# Edits to a minibinder against a NIL domain-containing protein

The target was a NIL domain-containing protein from Verrucomicrobiae.

Target sequence: MAVKKKTTKKAKKTKPAIKPKSPARAATKERKAARLWLMFPQRLITKPVVWELSKKFPVITNVRQASVTGEIGLVCLELEGLTKDVKKAVSWLERRGVSVEPVEINVIGS

Starting minibinder: GEERRRRRRRLAQYFLRFLNEAERNYASDEVEELLEEMLDEFGLEELKRRFRERLRELEERGEEYSEAEKFRFYFKFFFKAIKSVLREQ

Predicted complex (target, then binder):
Amino acid sequence: MAVKKKTTKKAKKTKPAIKPKSPARAATKERKAARLWLMFPQRLITKPVVWELSKKFPVITNVRQASVTGEIGLVCLELEGLTKDVKKAVSWLERRGVSVEPVEINVIGS
Amino acid sequence: GEERRRRRRRLAQYFLRFLNEAERNYASDEVEELLEEMLDEFGLEELKRRFRERLRELEERGEEYSEAEKFRFYFKFFFKAIKSVLREQ
């Protein structure tokens, strides 16, 4: 049993990889579009949270509606990207302190 | 078909009213009443009962909580109602 698959030394000989090797990222090709309703507590209203999200994750962001009072912000945000990146972005929003409600249904028709 | 579309349109009207009231005074009694009106309109009596129970529990903790925290509670329950209406056939 102890054969060894462990000998894959760097066979730097003729790697056909002209560019980066076949990246594991290509294995997650599923793309997803999610519509989220976000509630921002007061301490986050003046912070560029959506911009921060767009810099941290390779997702396309689209703010469809926003309403901000002195103590809360309510934002409808669409995210598009790889499913795993969208999920990470949502988790990041929650850890940043944003209340997130993913709603897959277009209630208002737009 | 058409009954489902009419039901969704009515739901959207409640959602727009919710957003408008939240912008005016997000933790007001009007927001709470609007949510209860919506729950009645769509026959969500059990959800309405749970909403009142959970809100009462939150207030009885004796902790000082901000109006923003109260609105977060309204926000989550409002979306629970939306999801219930849309999942019903």
């Amino acid at each position: 049993m102890a054969v060894k698959k462990k000998t894959t030394k760097k066979a730097k000989k003729t790697k056909p990889a002209i560019k980066p090797k076949s990246p594991a990222r290509a294995a997650t090709k599923e793309r997803k579009a999610a519509r989220l309703w976000l509630m921002f507590p007061q301490r986050l209203i003046t912070k560029p949270v959506v911009w921060e999200l767009s810099k941290k994750f390779p997702v396309i962001t689209n703010v469809r509606q926003a309403s901000v009072t002195g103590e809360i912000g309510l934002v409808c945000l669409e995210l598009e990207g790889l499913t795993k990146d969208v999920k990470k972005a949502v988790s990041w929003l929650e850890r940043r302190g944003v209340s997130v409600e993913p709603v897959e249904i277009n209630v208002i028709g737009s | 078909g058409e009954e489902r579309r009419r039901r969704r349109r009515r739901l959207a009207q409640y959602f727009l009213r919710f957003l408008n009231e939240a912008e005016r005074n997000y933790a007001s009694d009007e927001v709470e009443e609007l949510l209860e009106e919506m729950l009645d309109e769509f026959g969500l009596e059990e959800l309405k009962r749970r909403f009142r129970e959970r809100l009462r529990e939150l207030e009885e903790r004796g902790e000082e909580y901000s109006e923003a925290e109260k609105f977060r509670f309204y926000f989550k329950f409002f979306f629970k109602a939306i999801k219930s209406v849309l999942r019903e056939q």

All structures and changes in binding described here were predicted by a computational model, and none was measured.

## A12Q/K83R

Relative to the starting design, A12Q/K83R strengthened the predicted interaction. The start had no reliable docking arrangement, whereas this variant did. Gln12, in binder helix 1, hydrogen-bonded to the backbone of target Asn106 and lay against Val107, while Arg83, in helix 4, formed a salt bridge with target Glu101. Either edit may have helped to anchor the binder. The variant became the parent, the best design so far and the basis for further edits.

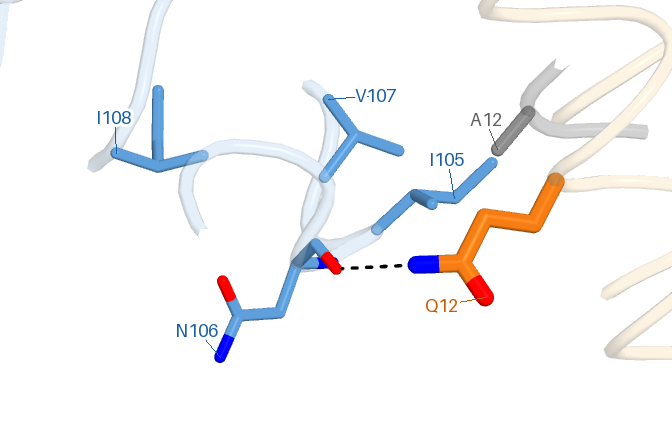
A12Q beside target Ile105, Asn106, Val107 and Ile108, with the old side chain in gray, the new one in orange and target residues in blue. Here and below, any dashes link polar atoms that lie close in one sampled model; the description keeps to bonds found in a majority of the models.

## Q12M/R83K

Q12M/R83K impaired predicted binding and left the binder's placement uncertain. Methionine lacks the amide that Gln12 offered to the backbone of target Asn106. Lysine keeps the positive charge, but cannot reproduce the broad guanidinium group with which Arg83 could engage target Glu101. The parent was kept.

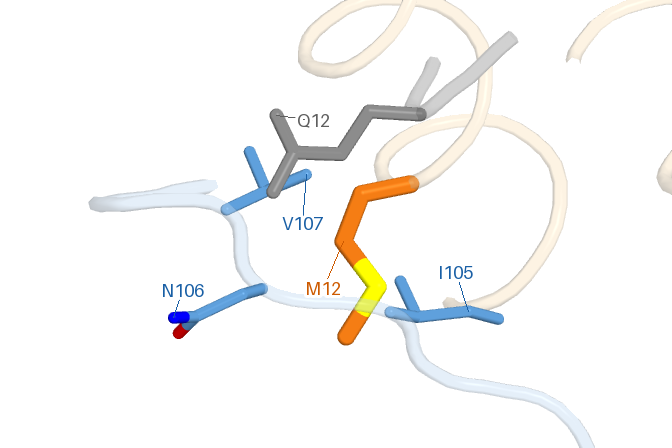
Q12M beside target Ile105, Asn106 and Val107.

## A68N/F71W

Benchmarked against the parent, A68N/F71W ranked lower for predicted binding, with no dependable pose, and was dropped. In helix 4, Ala68 had only grazed target Glu71 and Ile72, but binder Phe71 had nestled against target Met39, Ile72 and Leu74. The larger tryptophan may have fitted this hydrophobic patch poorly, although an effect of Asn68 could not be excluded.

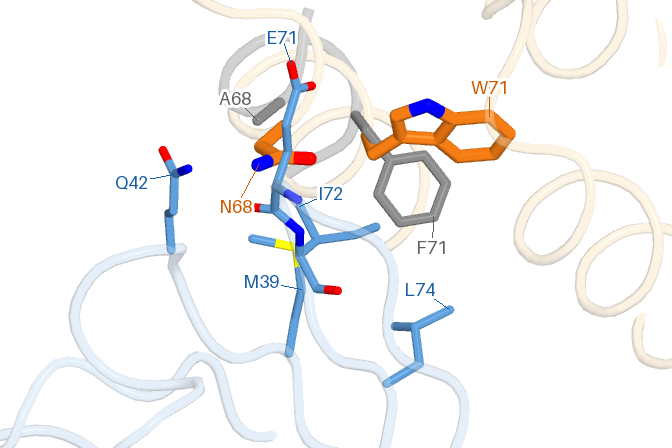
A68N/F71W laid onto the parent's pose, with target Met39, Gln42, Glu71, Ile72 and Leu74.

## L11P/E23R

Relative to the parent, L11P/E23R made the modelled interaction far weaker and was rejected. Both positions lay in helix 1, where Leu11 had rested on target Ile105 and Glu23 on target Ser67. Proline lacks a backbone amide hydrogen and tends to break helices, making it the likelier reason that no clear pose remained.

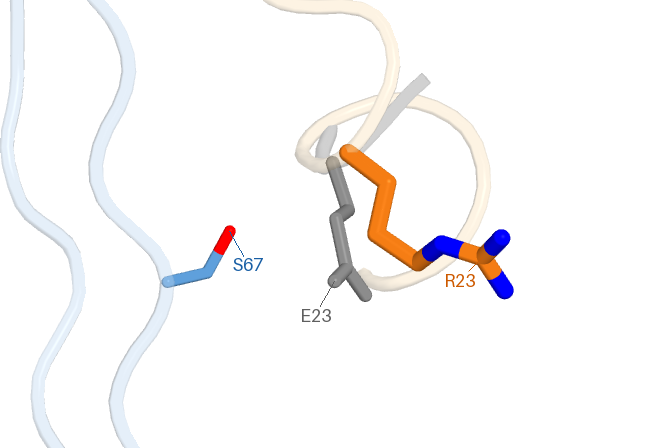
E23R laid onto the parent's pose, with target Ser67.

## F75V/F79Y

F75V/F79Y severely impaired predicted binding, and the model could no longer place the binder with confidence. In helix 4, Phe75 had covered target strand residues Trp37, Met39, Leu74, Ser99 and Glu101, and Phe79 had met target Trp37, Glu101 and Val103. Valine probably left much of that surface uncovered, while tyrosine added a hydroxyl that may have lacked room or a partner. Neither edit was kept.

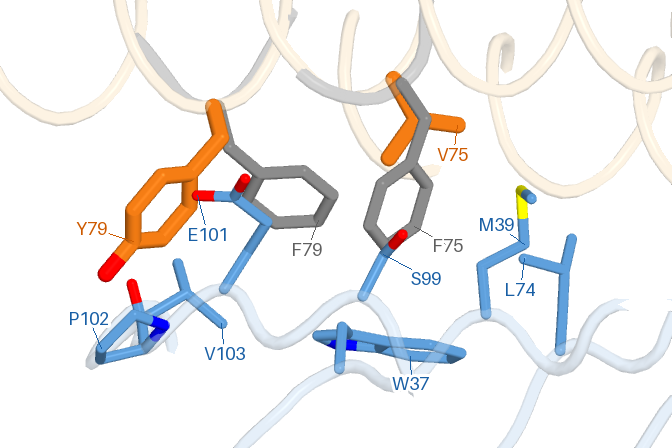
F75V/F79Y laid onto the parent's pose, with target residues including Trp37, Met39, Leu74 and Glu101.

## R72E/F79L

Set against the parent, R72E/F79L ranked far lower for predicted binding, lacked a credible pose and was discarded. Arg72, in helix 4, had leaned on target Met39, a contact that the shorter, oppositely charged glutamate might not sustain. Leucine kept position 79 hydrophobic but gave up the aromatic ring that had met target Trp37. Either loss could have been responsible.

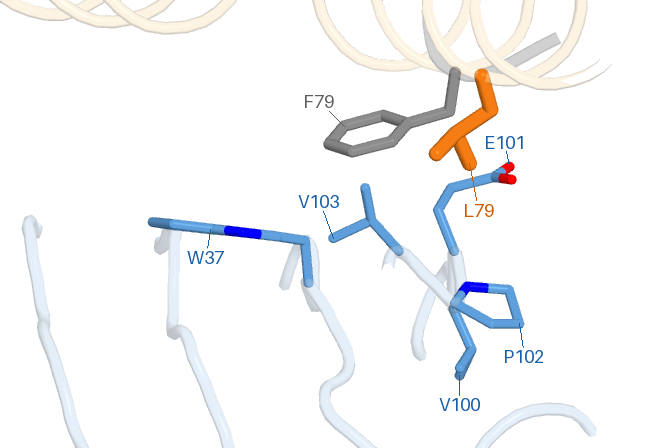
F79L laid onto the parent's pose, with target residues including Trp37, Glu101 and Val103.

## I82M/L86I

With I82M/L86I, the predicted interaction was about as strong as the parent's. Late in helix 4, Ile82 had brushed target Ile105 and Leu86 had rested on it, whereas Met82 met target Ile108 and Ile86 met Val107. Binder Gln12 gained a hydrogen bond to the backbone of target Val107, and binder Phe15 exchanged Val107 for Ile108. The target's C-terminal tail apparently rearranged, trading one set of hydrophobic contacts for another. The parent was retained.

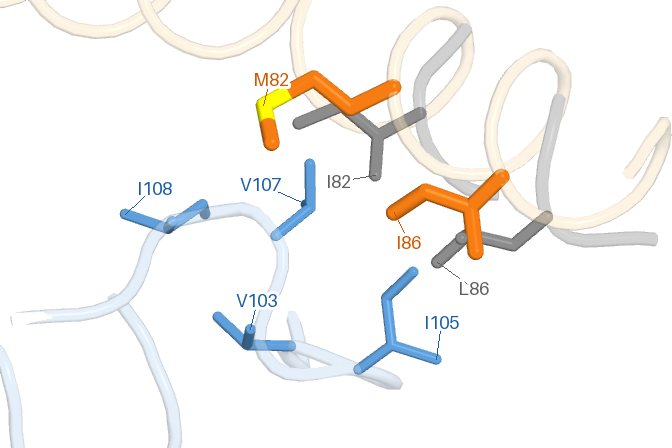
I82M/L86I beside target Val103, Ile105, Val107 and Ile108.

## A68H/L86W

A68H/L86W left predicted binding essentially unmoved and was not adopted. His68 only skimmed target Gln42 and Glu71, remaining as peripheral as alanine had been. Trp86 found no lasting partner in place of leucine's contact with target Ile105, and binder Phe15 lost touch with target Val107. These contacts with the tail therefore seemed dispensable in this parent.

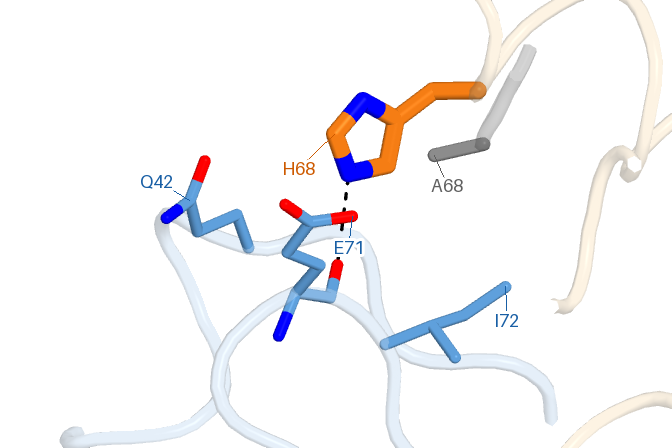
A68H beside target Gln42, Glu71 and Ile72.

## R72M/R83K

Compared with the parent, R72M/R83K ranked lower for predicted binding, gave no settled pose and was set aside. The edits replaced the arginines that had lain on target Met39 and paired with target Glu101. This second decline involving Lys83 suggested that positive charge alone was insufficient there, although R83K was never tested by itself.

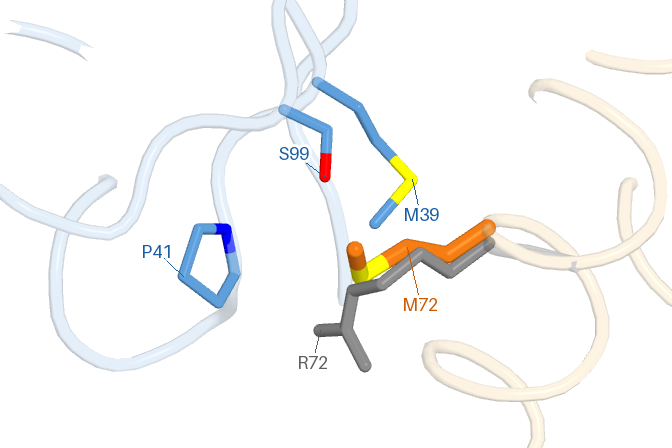
R72M laid onto the parent's pose, with target Met39, Pro41 and Ser99.

## I82M/R83Q

I82M/R83Q made the computed interaction far weaker than the parent's, and no trustworthy pose emerged. Ile82 had made only marginal contact with target Ile105, and Met82 had already been tolerated alongside L86I. Suspicion thus fell on the neutral Gln83, which could not form a salt bridge with target Glu101. The parent stood.

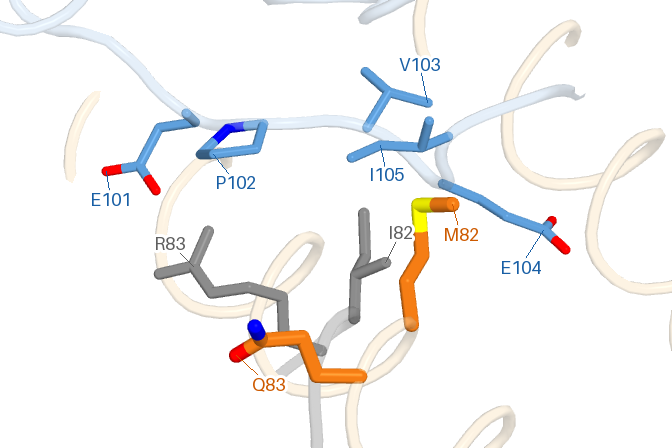
I82M/R83Q beside target Glu101, Pro102, Val103, Glu104 and Ile105.

## L19E/F79Y

L19E/F79Y greatly impaired modelled binding, left the docking unresolved and was rejected. Leu19 in helix 1 and Phe79 in helix 4 had both pressed against target Trp37. The edits brought a carboxylate and a hydroxyl to this largely nonpolar site, where shedding their bound water would probably have been costly.

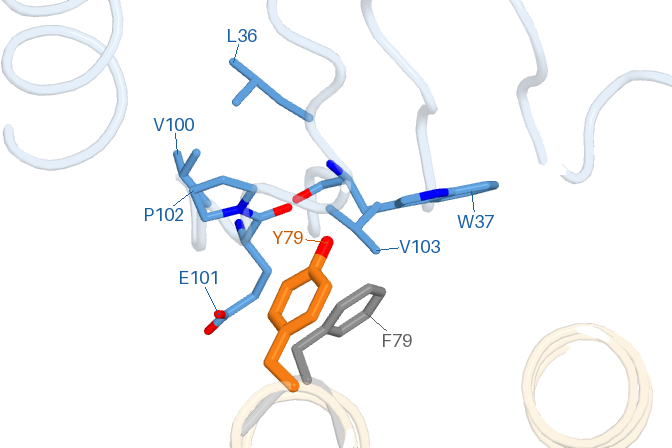
F79Y laid onto the parent's pose, with target residues including Trp37, Glu101 and Val103.

## L19K/F75A

Benchmarked against the parent, L19K/F75A ranked far lower for predicted binding and had no reliable placement. Lysine put a charge where Leu19 had met target Trp37, and alanine removed the Phe75 ring that had spanned the target's strands. Both charges had now fared badly at position 19, as had both smaller residues at 75, though always with a second edit. The parent was kept.

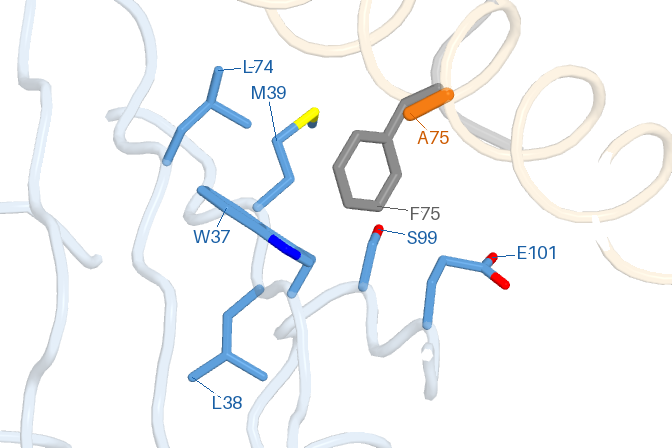
F75A laid onto the parent's pose, with target residues including Trp37, Met39, Leu74 and Ser99.

## F15A/I82V

Relative to the parent, F15A/I82V weakened the predicted interaction greatly, left the pose in doubt and was dropped. Phe15, in helix 1, had contacted target Trp37 and Val107, while Ile82 had scarcely reached target Ile105. The larger truncation was the more plausible cause, since alanine was probably too short to cover Trp37.

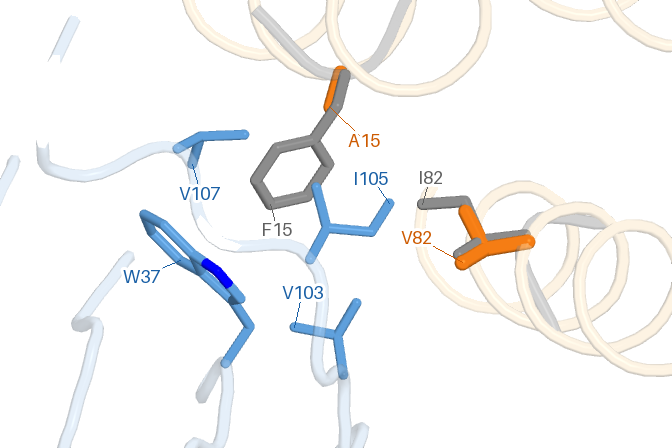
F15A/I82V laid onto the parent's pose, with target Trp37, Val103, Ile105 and Val107.

## Q12N/F15L

Q12N/F15L improved predicted binding and became the new parent. Asn12 lay against target Ile105, giving up glutamine's contact with Val107 and its hydrogen bond to the Asn106 backbone. Leu15 also released target Val107 but stayed on Trp37, suggesting that position 15 needed hydrophobic bulk and could do without a ring. These contacts did not themselves explain the gain.

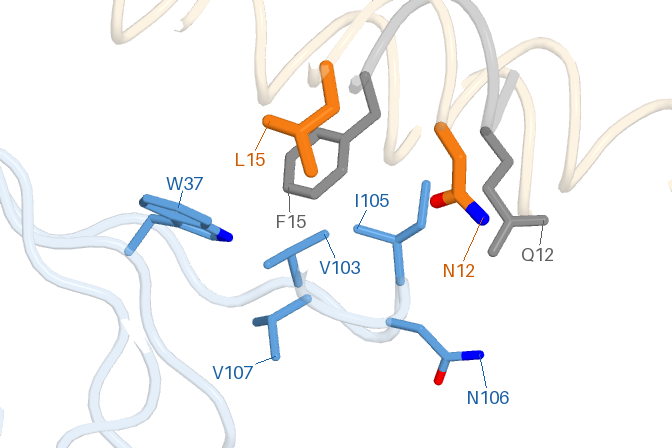
Q12N/F15L beside target Trp37, Val103, Ile105, Asn106 and Val107.

## E23L/R83E

Against the new parent, E23L/R83E ranked far lower for predicted binding, with no convincing pose, and was discarded. Glu23 had only brushed target Ser67 and Thr69. Arg83, however, had paired with target Glu101 and hydrogen-bonded to the backbone of Pro102. Glutamate could do neither and would be expected to repel Glu101, so the charge reversal was probably the main cause.

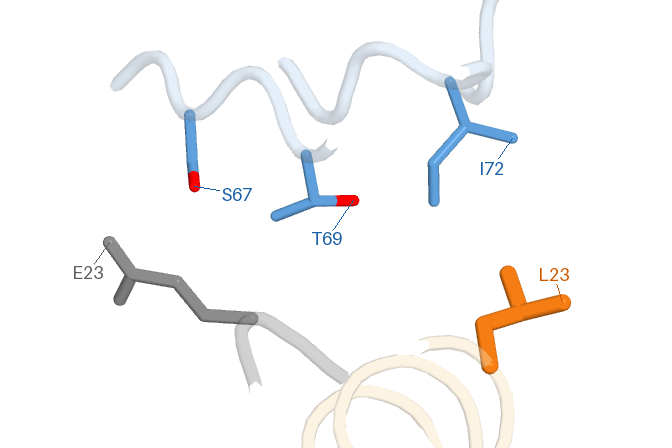
E23L laid onto the parent's pose, with target Ser67, Thr69 and Ile72.

## L16I/A68K

L16I/A68K made the modelled interaction far weaker than the parent's and the binder's position uncertain. Leu16, in helix 1, had made only glancing contact with target Ile108, as had Ala68 with target Ile72. Such marginal contacts did not account for so large a decline. Neither edit was carried forward.

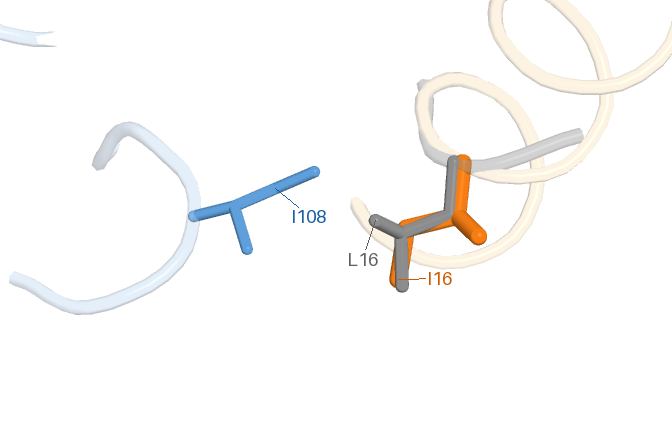
L16I laid onto the parent's pose, with target Ile108.

## L16E/E67K

L16E/E67K improved predicted binding and was adopted as the parent. Glu16 gave up leucine's faint contact with target Ile108, and binder position 67, in helix 4, had no persistent target partner before or after. With no new contact to explain it, the gain may have come from longer-range electrostatics or from the binder's own helices.

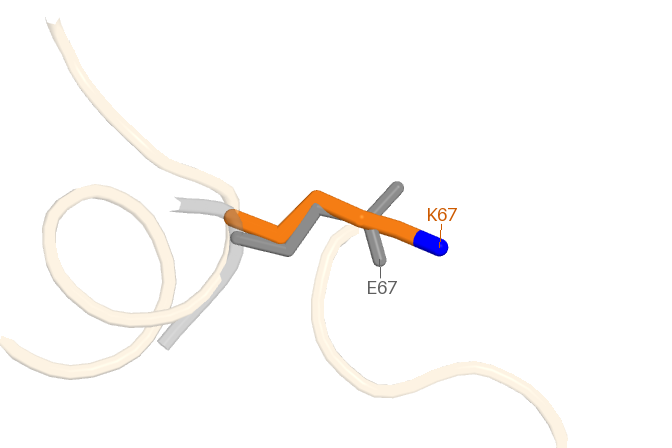
E67K, with no target residue close enough to be drawn.

## F71I/F79R

Compared with the parent, F71I/F79R ranked far lower for predicted binding, could not be docked reliably and was rejected. Isoleucine offered less surface than binder Phe71 to target Met39, Ile72 and Leu74. Arginine at 79 might have reached target Glu101, but it replaced the ring that had also met Trp37 and Val103. This was consistent with a preference for phenylalanine at both positions.

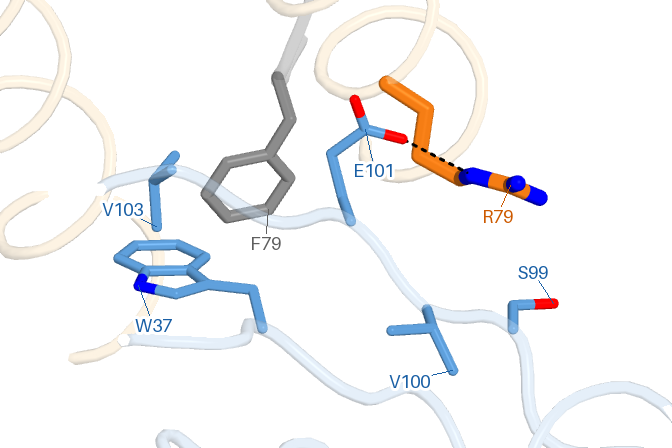
F79R beside target Trp37, Ser99, Val100, Glu101 and Val103.

## R8I/E23R

Relative to the parent, R8I/E23R strengthened the predicted interaction, and both edits were kept. In helix 1, Arg8 had only skirted target Glu104 and Asn106, whereas Ile8 made a hydrophobic contact with Val107. Binder Arg4 gained a salt bridge with target Glu104, Leu11 met target Ile108, and Asn12 hydrogen-bonded to the backbone of target Gly109. Arg23 stayed as loosely associated with target Ser67 and Thr69 as glutamate had been, so R8I was the likelier source of the gain. Tolerance of Arg23 also supported proline as the problem in L11P/E23R.

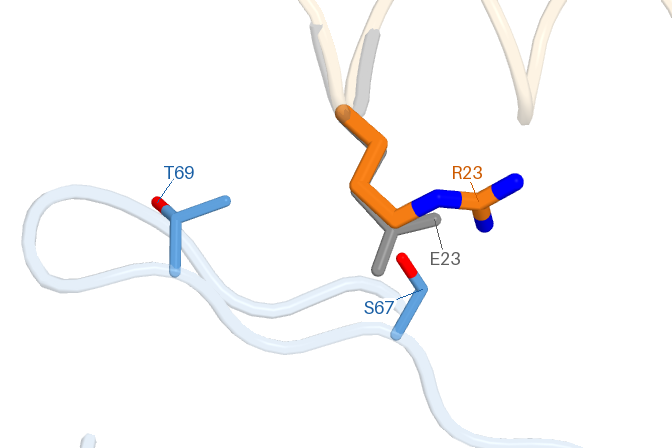
E23R beside target Ser67 and Thr69.

## The resulting design

The R8I/E23R variant was the best overall, with a confidently modelled interface and far better predicted binding than the start. It carried R8I, A12N, F15L, L16E, E23R, E67K and K83R relative to that sequence.

Final minibinder: GEERRRRIRRLNQYLERFLNEARRNYASDEVEELLEEMLDEFGLEELKRRFRERLRELEERGEEYSKAEKFRFYFKFFFKAIRSVLREQ

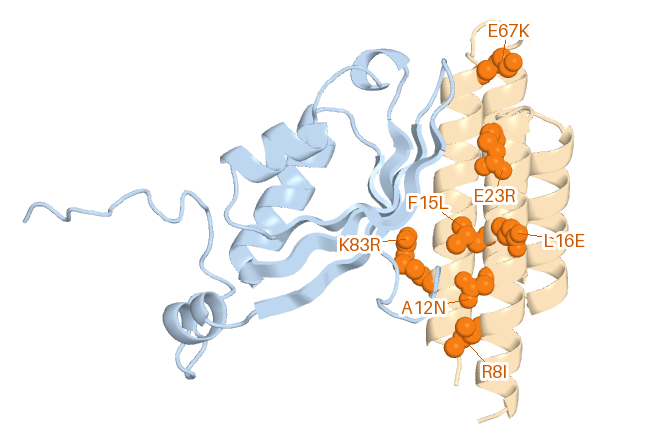
The whole final complex, with the target in pale blue, the binder in pale orange and side chains that differ from the start as orange spheres.

## What the predictions favor against this target

The predictions favored a hydrophobic face built from helices 1 and 4 and laid across the target's strands around Trp37, Met39 and Leu74. Binder Phe71, Phe75 and Phe79 formed its core, with Leu15 and Leu19 also covering target Trp37. At one edge, binder Arg72 rested on target Met39, and the unedited loop residue Tyr26 hydrogen-bonded to target Glu71 and lay against Ile72. Arginine was the preferred residue at binder position 83, where it joined target Glu101 and the backbone of Pro102.

The target's tail appeared more adaptable. In the final model, the aliphatic binder residues Ile8, Leu11, Ile82 and Leu86 surrounded target Val107 and Ile108, the short amide of Asn12 hydrogen-bonded to the tail's backbone, and Arg4 paired with target Glu104.

The predictions argued against replacing the core phenylalanines or the arginines at 72 and 83, and against charge at 19, alanine at 15 or proline within helix 1. Because every variant combined two edits, these preferences for individual positions remained inferences.